Scientist: The target is bacterial dihydroneopterin triphosphate 2'-epimerase: MTVIRVKDLSLRTFIGFKPHEKKYKQDVIIHLEVEVDTSMVESNDDYETEGFYDYRNMSKTVTKLVEESRYDLLEALTRRVLDEIMSNPLVRRARVEIEKPHALRYSRTVSVEMSAEKKDGP

The starting minibinder is: SPSDLELSYKATIEFDEEKVEKLLRRFEPVLRGEVEDEEEKEETIEDVMELLAEIMMLEAMQSFAEAILQAQ

Predicted starting complex, target first:
């Protein structure tokens, strides 16, 4: 098992239901922790097959997904990113945290974290 | 399949301690009746009500998200 972490992925997107939030893009900060099954990598010298997890492609996919999104709720955006990461059959567990800094007048940040784990083992 | 997943959720509001402290310092003389400017008093009370709403929002976010996850 291999854990891949992406920390402080800073993006801009439309997020929120208030009028200014629909008119102007806002900063979001994304943290990812992805646990992948690497047992097939040890038995396979060919890096072109399904035995290899491409974390660069994951990061590009998440970036595009988030930058093109327009969710009202931070929870919905977080769930969509989690579902995308979990759709890869090599992924066994993932944690997605999305921060919306300065979302409230008296807050430094508001964050939602979601995690999922597949029940069926290898 | 969603039935093959274990899901968990956590929501957090991290308050800005400096902004909160400044607001509470403005509020102390209002509580003591030491502020004569009615506009200043009203603005301070409105700001305190906004802080209270943000504190209450954290509880609502956690309850709402738990309901969404359990509806799956």
């Amino acid at each position: 098992m291999t854990v891949i972490r992406v920390k402080d992925l800073s993006l801009r997107t439309f997020i929120g239901f208030k009028p200014h939030e629909k008119k102007y893009k806002q900063d979001v900060i994304i943290h990812l922790e992805v646990e992948v099954d690497t047992s097939m990598v040890e038995s396979n010298d060919d890096y072109e097959t399904e035995g290899f997890y491409d974390y660069r492609n994951m990061s590009k996919t998440v970036t595009k997904l988030v930058e093109e999104s327009r969710y009202d709720l931070l929870e919905a955006l977080t769930r969509r990113v989690l579902d995308e990461i979990m759709s890869n059959p090599l992924v066994r567990r993932a944690r997605v945290e999305i921060e919306k800094p300065h979302a409230l007048r008296y807050s430094r940040t508001v964050s939602v974290e979601m995690s999922a784990e597949k029940k069926d083992g290898p | 399949s969603p039935s093959d997943l274990e899901l968990s959720y956590k929501a957090t509001i991290e308050f800005d301690e400096e902004k909160v402290e400044k607001l509470l310092r403005r509020f102390e003389p209002v509580l003591r009746g030491e502020v004569e400017d009615e506009e200043e008093k009203e603005e301070t009370i409105e700001d305190v009500m906004e802080l209270l709403a943000e504190i209450m929002m954290l509880e609502a976010m956690q309850s709402f998200a738990e309901a969404i996850l359990q509806a799956q």

Colleague: Every structure and outcome here is a computed prediction, with no laboratory measurement behind it.

Scientist: Tell me plainly whether the binder substitutions E14K, D16H and A65L help or harm binding.

Colleague: They harm predicted binding badly. In the starting design, our reference, binder E14 pairs its backbone with target R108 and T109 and forms a salt bridge with R108. Binder D16 pairs with target Y106, while A65 only grazes target E75. Lysine at 14 could repel the arginine, but the candidate has no reliable placement to confirm that.

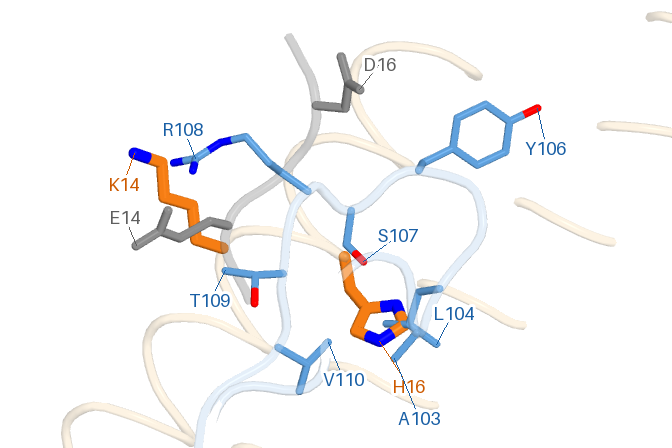
E14K and D16H are laid onto the earlier design's pose near target Y106, R108 and T109, with old side chains gray, new ones orange and target residues blue. The close-ups each come from a single predicted structure, whose polar contacts are dashed; the text follows the consensus of the predictions, so the two can differ.

Scientist: Would Y9H, E14N and E54L make it bind any differently from the reference?

Colleague: Yes, far more weakly in the prediction, with no dependable bound structure. Binder Y9 originally rests on target V112 and M114, and binder E54 hydrogen-bonds to the backbone of target R105 and Y106. Leucine cannot make those bonds, nor can asparagine keep E14's salt bridge, so several losses may contribute.

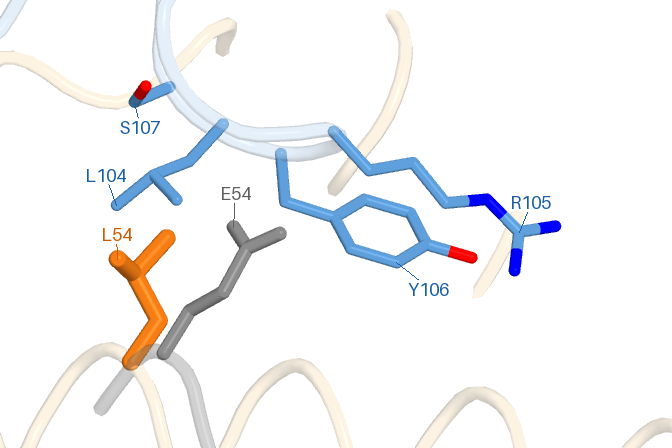
E54L is shown with target L104, R105 and Y106.

Scientist: Is the D4I and L51R candidate an improvement or a regression?

Colleague: A large predicted regression, and its placement is uncertain. Binder D4 makes a backbone hydrogen bond with target K119, while L51, on the binder's second helix, lies against target Y106. A charged arginine may fit that spot poorly, though its effect isn't isolated.

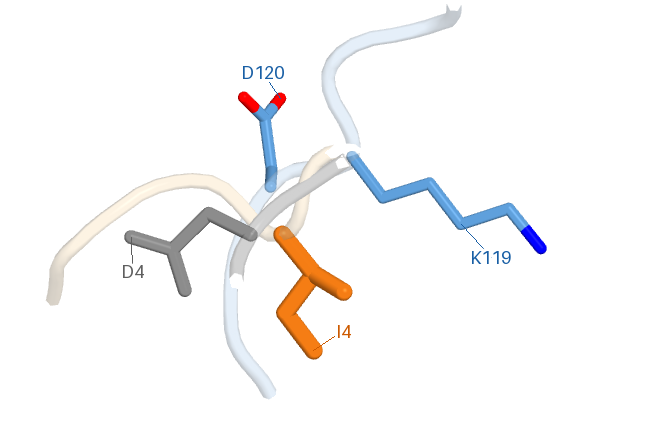
D4I is shown with target K119 and D120.

Scientist: Quick question: do Y9K and I13S make it bind better?

Colleague: No, modelled binding is much worse, with no trustworthy pose. Both sit on the binder's strand, where Y9 meets target V112 and M114, and I13 meets target L104 and V110. Putting polar groups against this hydrophobic surface probably costs favorable burial.

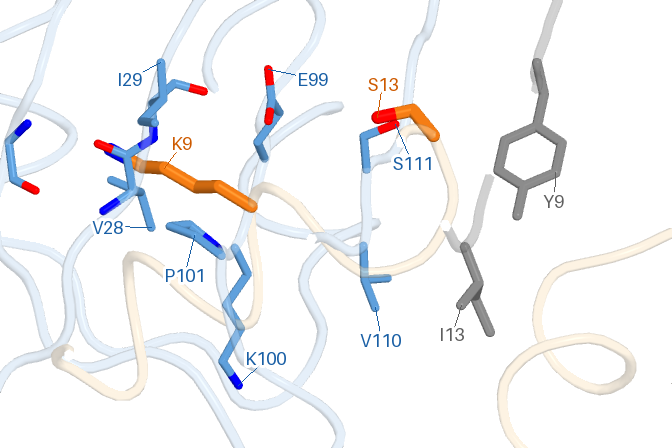
Y9K and I13S are laid onto the earlier design's pose, with target residues including V110 and S111.

Scientist: Might K19L with L23F be expected to bind more poorly?

Colleague: Yes, far poorer binding is expected. On the binder's first helix, K19 hydrogen-bonds to the backbone of target R105, and L23 touches target Y106. Leucine lacks lysine's donor group and phenylalanine might crowd the tyrosine, but the new contacts can't be determined.

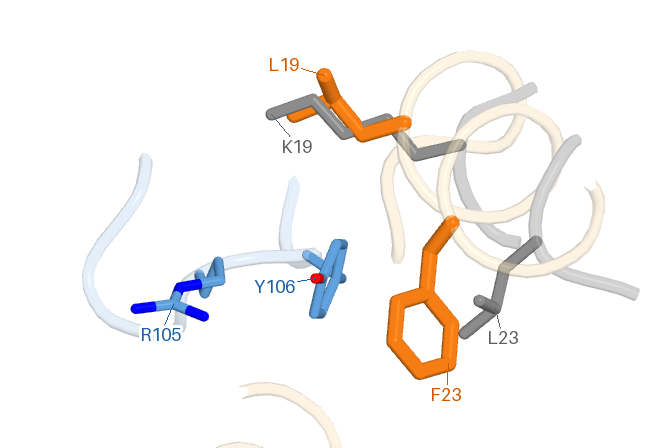
K19L and L23F are shown with target R105 and Y106.

Scientist: Do Y9R, E14D and L51V reduce affinity?

Colleague: Yes, they reduce predicted affinity and leave the docking uncertain. Arginine brings charge toward target V112 and M114. The other two keep their chemistry but shorten the side chain, so binder D14 may struggle to reach target R108, and V51 to reach target Y106.

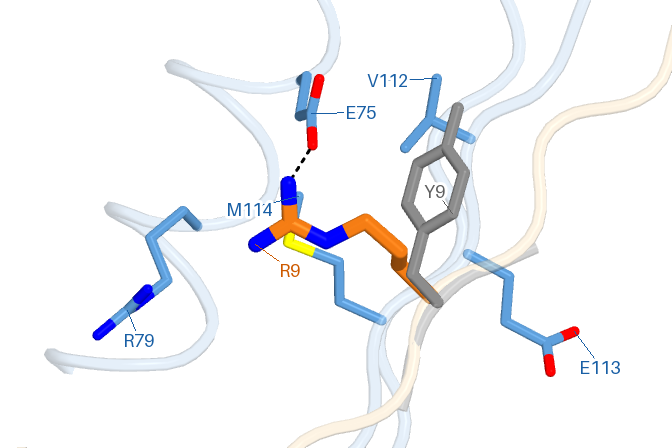
Y9R is shown with target E75, V112 and M114.

Scientist: Do L5W and I13N help or harm?

Colleague: They harm computed binding. Binder W5 keeps leucine's contact with target K118 and adds D83, M86 and A116. Binder N13 stays against target V110 and hydrogen-bonds to S107, but loses L104. That hydrophobic loss may outweigh the additions, or the tryptophan may itself be unhelpful.

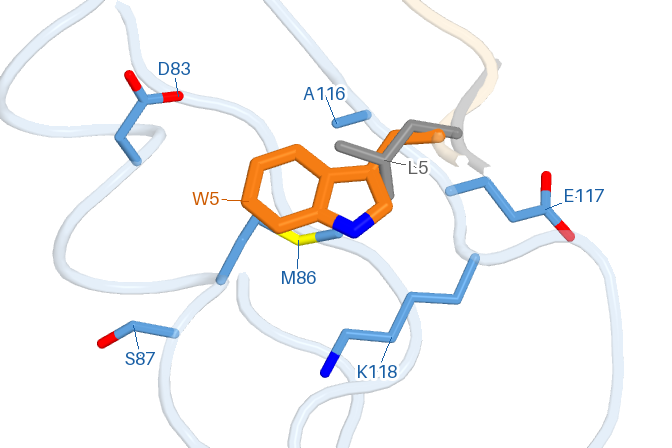
L5W is shown with target D83, M86, A116 and K118.

Scientist: Would F15S and K19L change how it binds?

Colleague: Yes, it should bind more weakly, and no pose is convincing. Binder F15 normally leans on target Y106. Serine removes that ring while K19L removes the donor to target R105's backbone, plausibly loosening the hold on this target loop in two places.

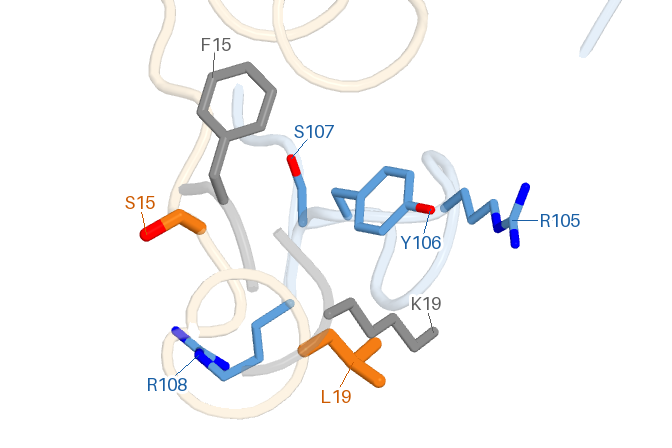
F15S and K19L are shown with target R105 through R108.

Scientist: For binding, is L5S with E54K a step forward or back?

Colleague: A step back, as modelled. Serine offers less surface to target K118 than leucine does. Lysine at binder 54 cannot accept hydrogen bonds from the target backbone as glutamate can, and might repel target R105. Without a reliable complex, these remain inferences.

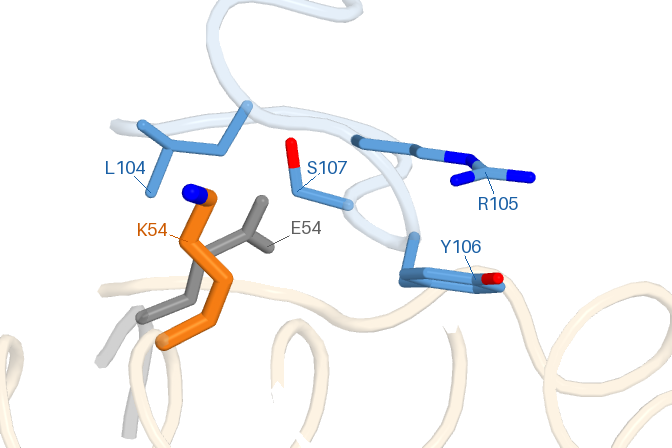
E54K is shown with target L104, R105 and Y106.

Scientist: Do D4E, Y9Q and I13F improve binding?

Colleague: No, predicted binding falls and the pose is unresolved. Binder D4 bonds to target K119 through its backbone, which glutamate could also do. Glutamine may suit target V112 and M114 poorly, and phenylalanine may be the wrong shape for target L104 and V110.

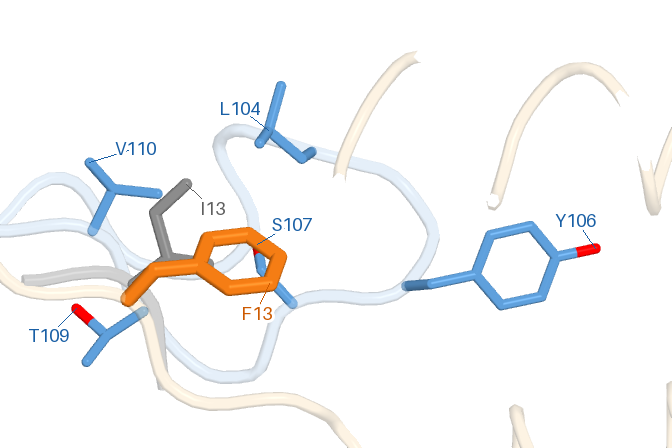
I13F is shown with target L104 and V110.

Scientist: Should we expect poorer binding from L5R, Y9A and K41A?

Colleague: No, it is predicted to bind far better, and becomes the reference. Binder R5 still touches target K118, and now also rests on M86 and hydrogen-bonds to its backbone. Binder A9 keeps target M114 but loses V112, and position 41 has no steady target contact before or after. On the binder's second helix, F64 gains contact with target E75, and I68's backbone bonds to target R79. Perhaps the smaller residue at 9 lets that helix settle closer, but no single substitution can take the credit.

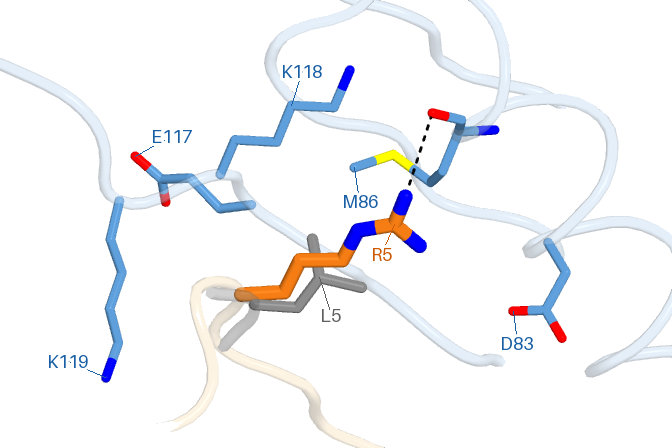
L5R is shown with target M86 and K118.

Scientist: Do L23Y and E54Q lower affinity?

Colleague: Yes, computed affinity drops sharply. Binder Y23 touches target Y106, as leucine does. Binder Q54 keeps target L104 and Y106 but loses both the packing and the backbone hydrogen bond with R105. That suggests glutamate's charge and two acceptor oxygens matter, although Y23 may share the blame. A hydrogen bond gained between binder S8 and target S115 doesn't compensate.

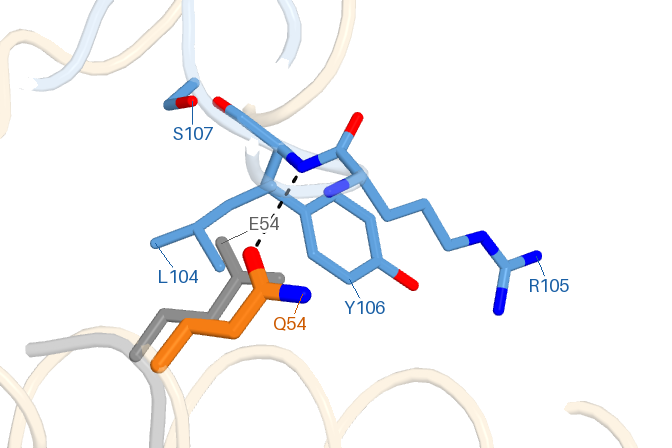
E54Q is shown with target L104, R105 and Y106.

Scientist: Plainly, do K10G, K19F and D47N help or harm?

Colleague: They do great harm to predicted binding. Binder G10 keeps the backbone pairing with target E113, though glycine may destabilize the strand. Binder F19 trades the bond to target R105's backbone for contact with Y106, and N47 turns a salt bridge with target R105 into a hydrogen bond. Binder R5 and A9 also lose their respective contacts with target K118 and M114.

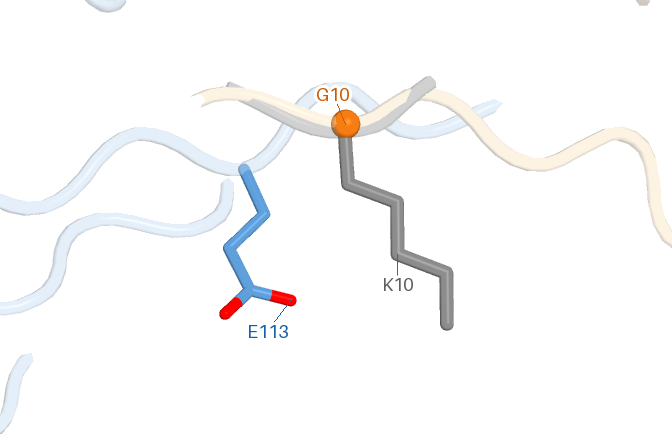
K10G is shown with target E113.

Scientist: Would L51F with F64T bind any differently from the reference?

Colleague: Yes, more strongly in the prediction, so both carry forward. Their partners stay the same: target Y106 for binder 51 and target E75 for binder 64. Binder L69 gains contact with target R79, while A9 loses target M114. Phenylalanine may cover the tyrosine better, and a small polar threonine may suit the glutamate, but the two effects aren't separated.

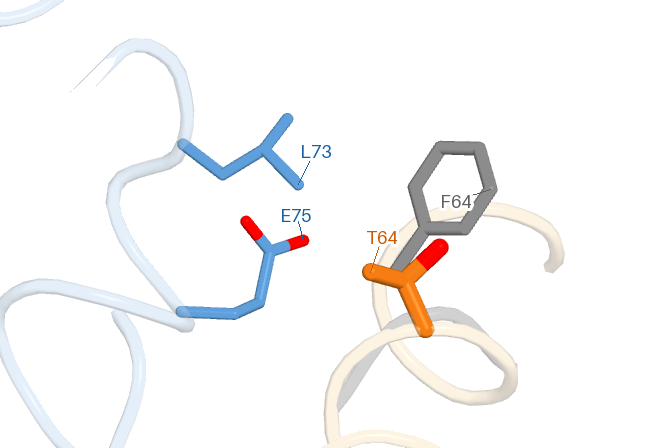
F64T is shown with target L73 and E75.

Scientist: Is E6K with D47N an improvement or a regression?

Colleague: Neither; modelled binding is on par, and the reference stays. Binder K6 keeps the backbone pairing with target E117 and removes a close approach of negative charges, while N47 swaps the salt bridge to target R105 for a hydrogen bond. A gain and a loss may cancel, or both may matter little.

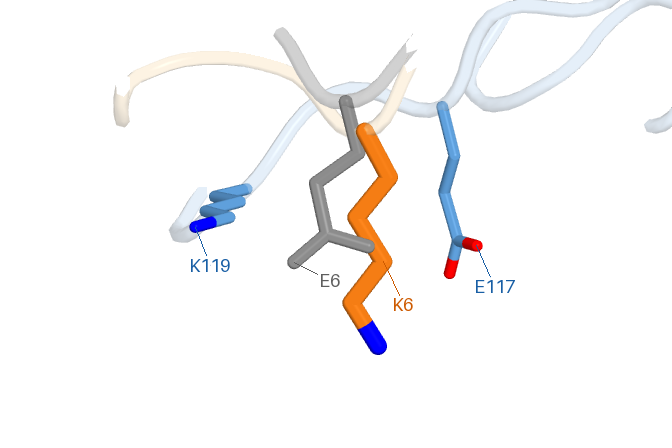
E6K is shown with target E117 and K119.

Scientist: Quickly, do K10W and K19E make it bind better?

Colleague: No, it is predicted to bind worse. Binder W10 simply keeps the backbone pairing with target E113. Binder E19 loses the hydrogen bond to target R105 and only brushes Y106, while binder R26 ends up near the like-charged target R105. The damage plausibly lies around that loop.

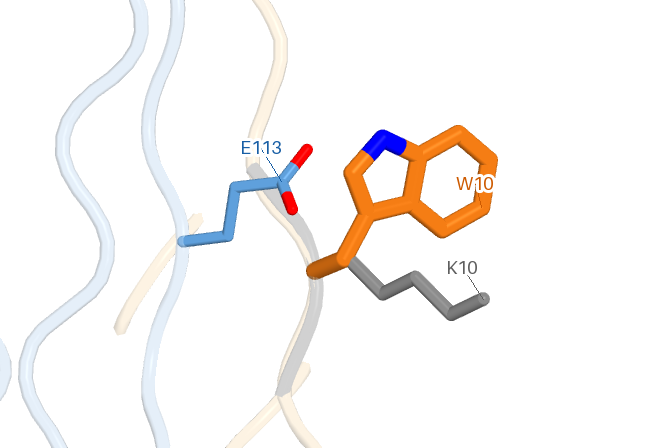
K10W is shown with target E113.

Scientist: Might I13N with E14F bind more poorly?

Colleague: Yes, much poorer binding is expected, with no credible placement. In the reference, binder I13 covers target L104 and V110, and E14 pairs with target R108 and T109. Asparagine gives up hydrophobic surface and phenylalanine removes a negative charge near the arginine, and either could undermine this end of the strand.

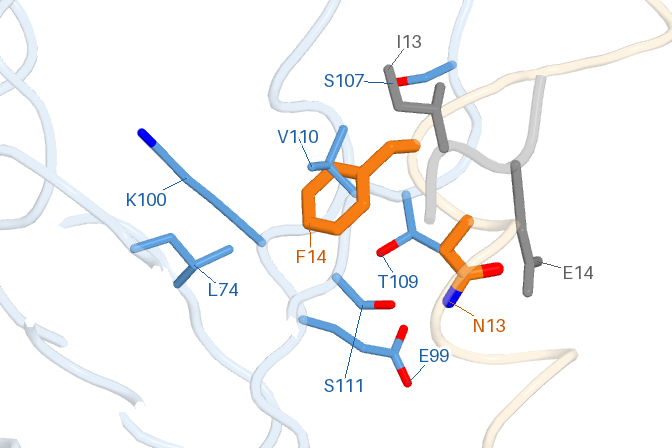
I13N and E14F are laid onto the earlier design's pose, with target residues including S107, T109 and V110.

Scientist: Do S3E and E54W reduce affinity?

Colleague: Yes, predicted affinity falls steeply. Binder position 3 hardly reaches target K119 either way. Binder W54 lies against target L104, R105 and Y106 but loses glutamate's hydrogen bonds to the loop's backbone, and binder E50 loses its packing there too. Bulk seems a poor replacement for those bonds.

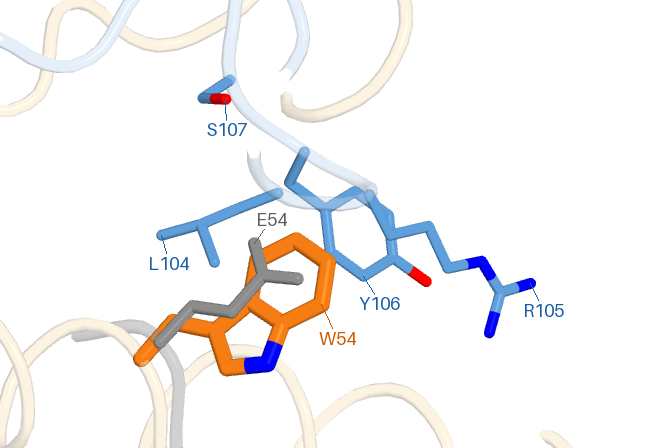
E54W is shown with target L104, R105 and Y106.

Scientist: Tell me whether T12H and M61Y help or harm.

Colleague: They help predicted binding, and both are kept. Binder H12 retains the backbone pairing with target S111, and Y61 sits on target V110 as methionine does. Binder E54 regains packing on target R105, but E14 loses its packing on target T109, M57 leaves target L104, and R5 nears the like charge of target K118. These contacts don't clearly explain the gain.

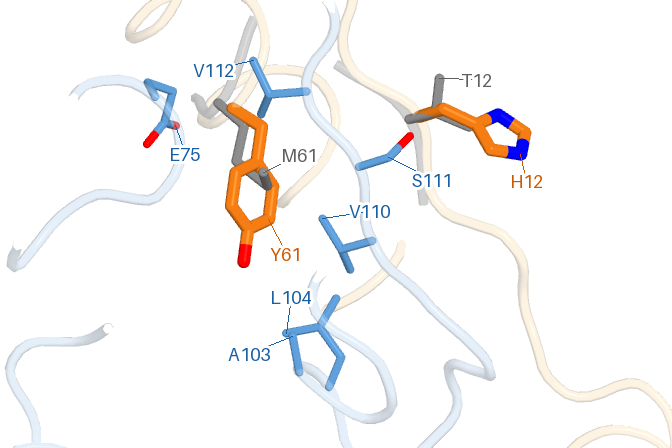
M61Y and T12H are shown with target V110, S111 and V112.

Scientist: Which design comes out best overall?

Colleague: That candidate, which combines L5R, Y9A, T12H, K41A, L51F, M61Y and F64T. Its interface is confidently modelled, and it is predicted to bind far better than the start. Its sequence is: SPSDRELSAKAHIEFDEEKVEKLLRRFEPVLRGEVEDEEEAEETIEDVMEFLAEIMMLEAYQSTAEAILQAQ

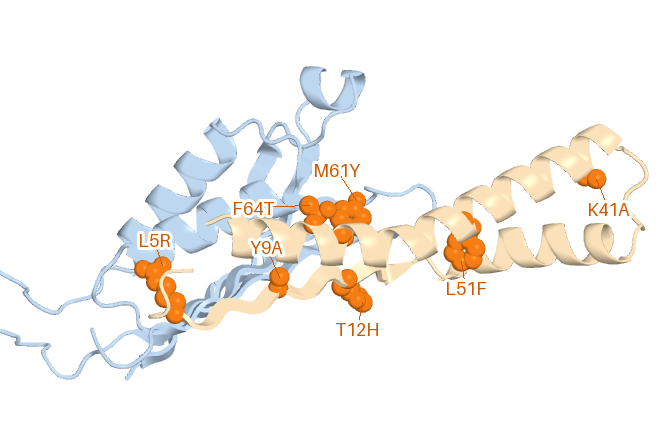
The whole final complex is shown with the target pale blue, the binder pale orange and side chains that differ from the start as orange spheres.

Scientist: So what does this target want from a binder?

Colleague: The predictions favor a binder strand paired backbone to backbone along target R108 through K119. Because the substitutions come in groups, individual preferences are inferred. On that strand, they point to isoleucine at 13 against target L104 and V110, glutamate at 14 beside target R108, and arginine at 5 reaching target M86, together with a small residue at 9.

Around target R105 and Y106, the favored binder has glutamate at 54 and lysine at 19 to hydrogen-bond to the backbone, hydrophobic F15, L23 and F51 around the tyrosine, and acidic D47 and E50 by the arginine, though D47 looks negotiable. Farther along the binder's second helix, the predictions favor tyrosine at 61 on target V110, threonine at 64 by target E75, and I68 and L69 against target R79.

They argue against replacing binder E54, E14 or K19, making 13 or 15 polar, or putting glycine in the strand. Extra bulk appears useful only where the existing hydrogen bonds survive.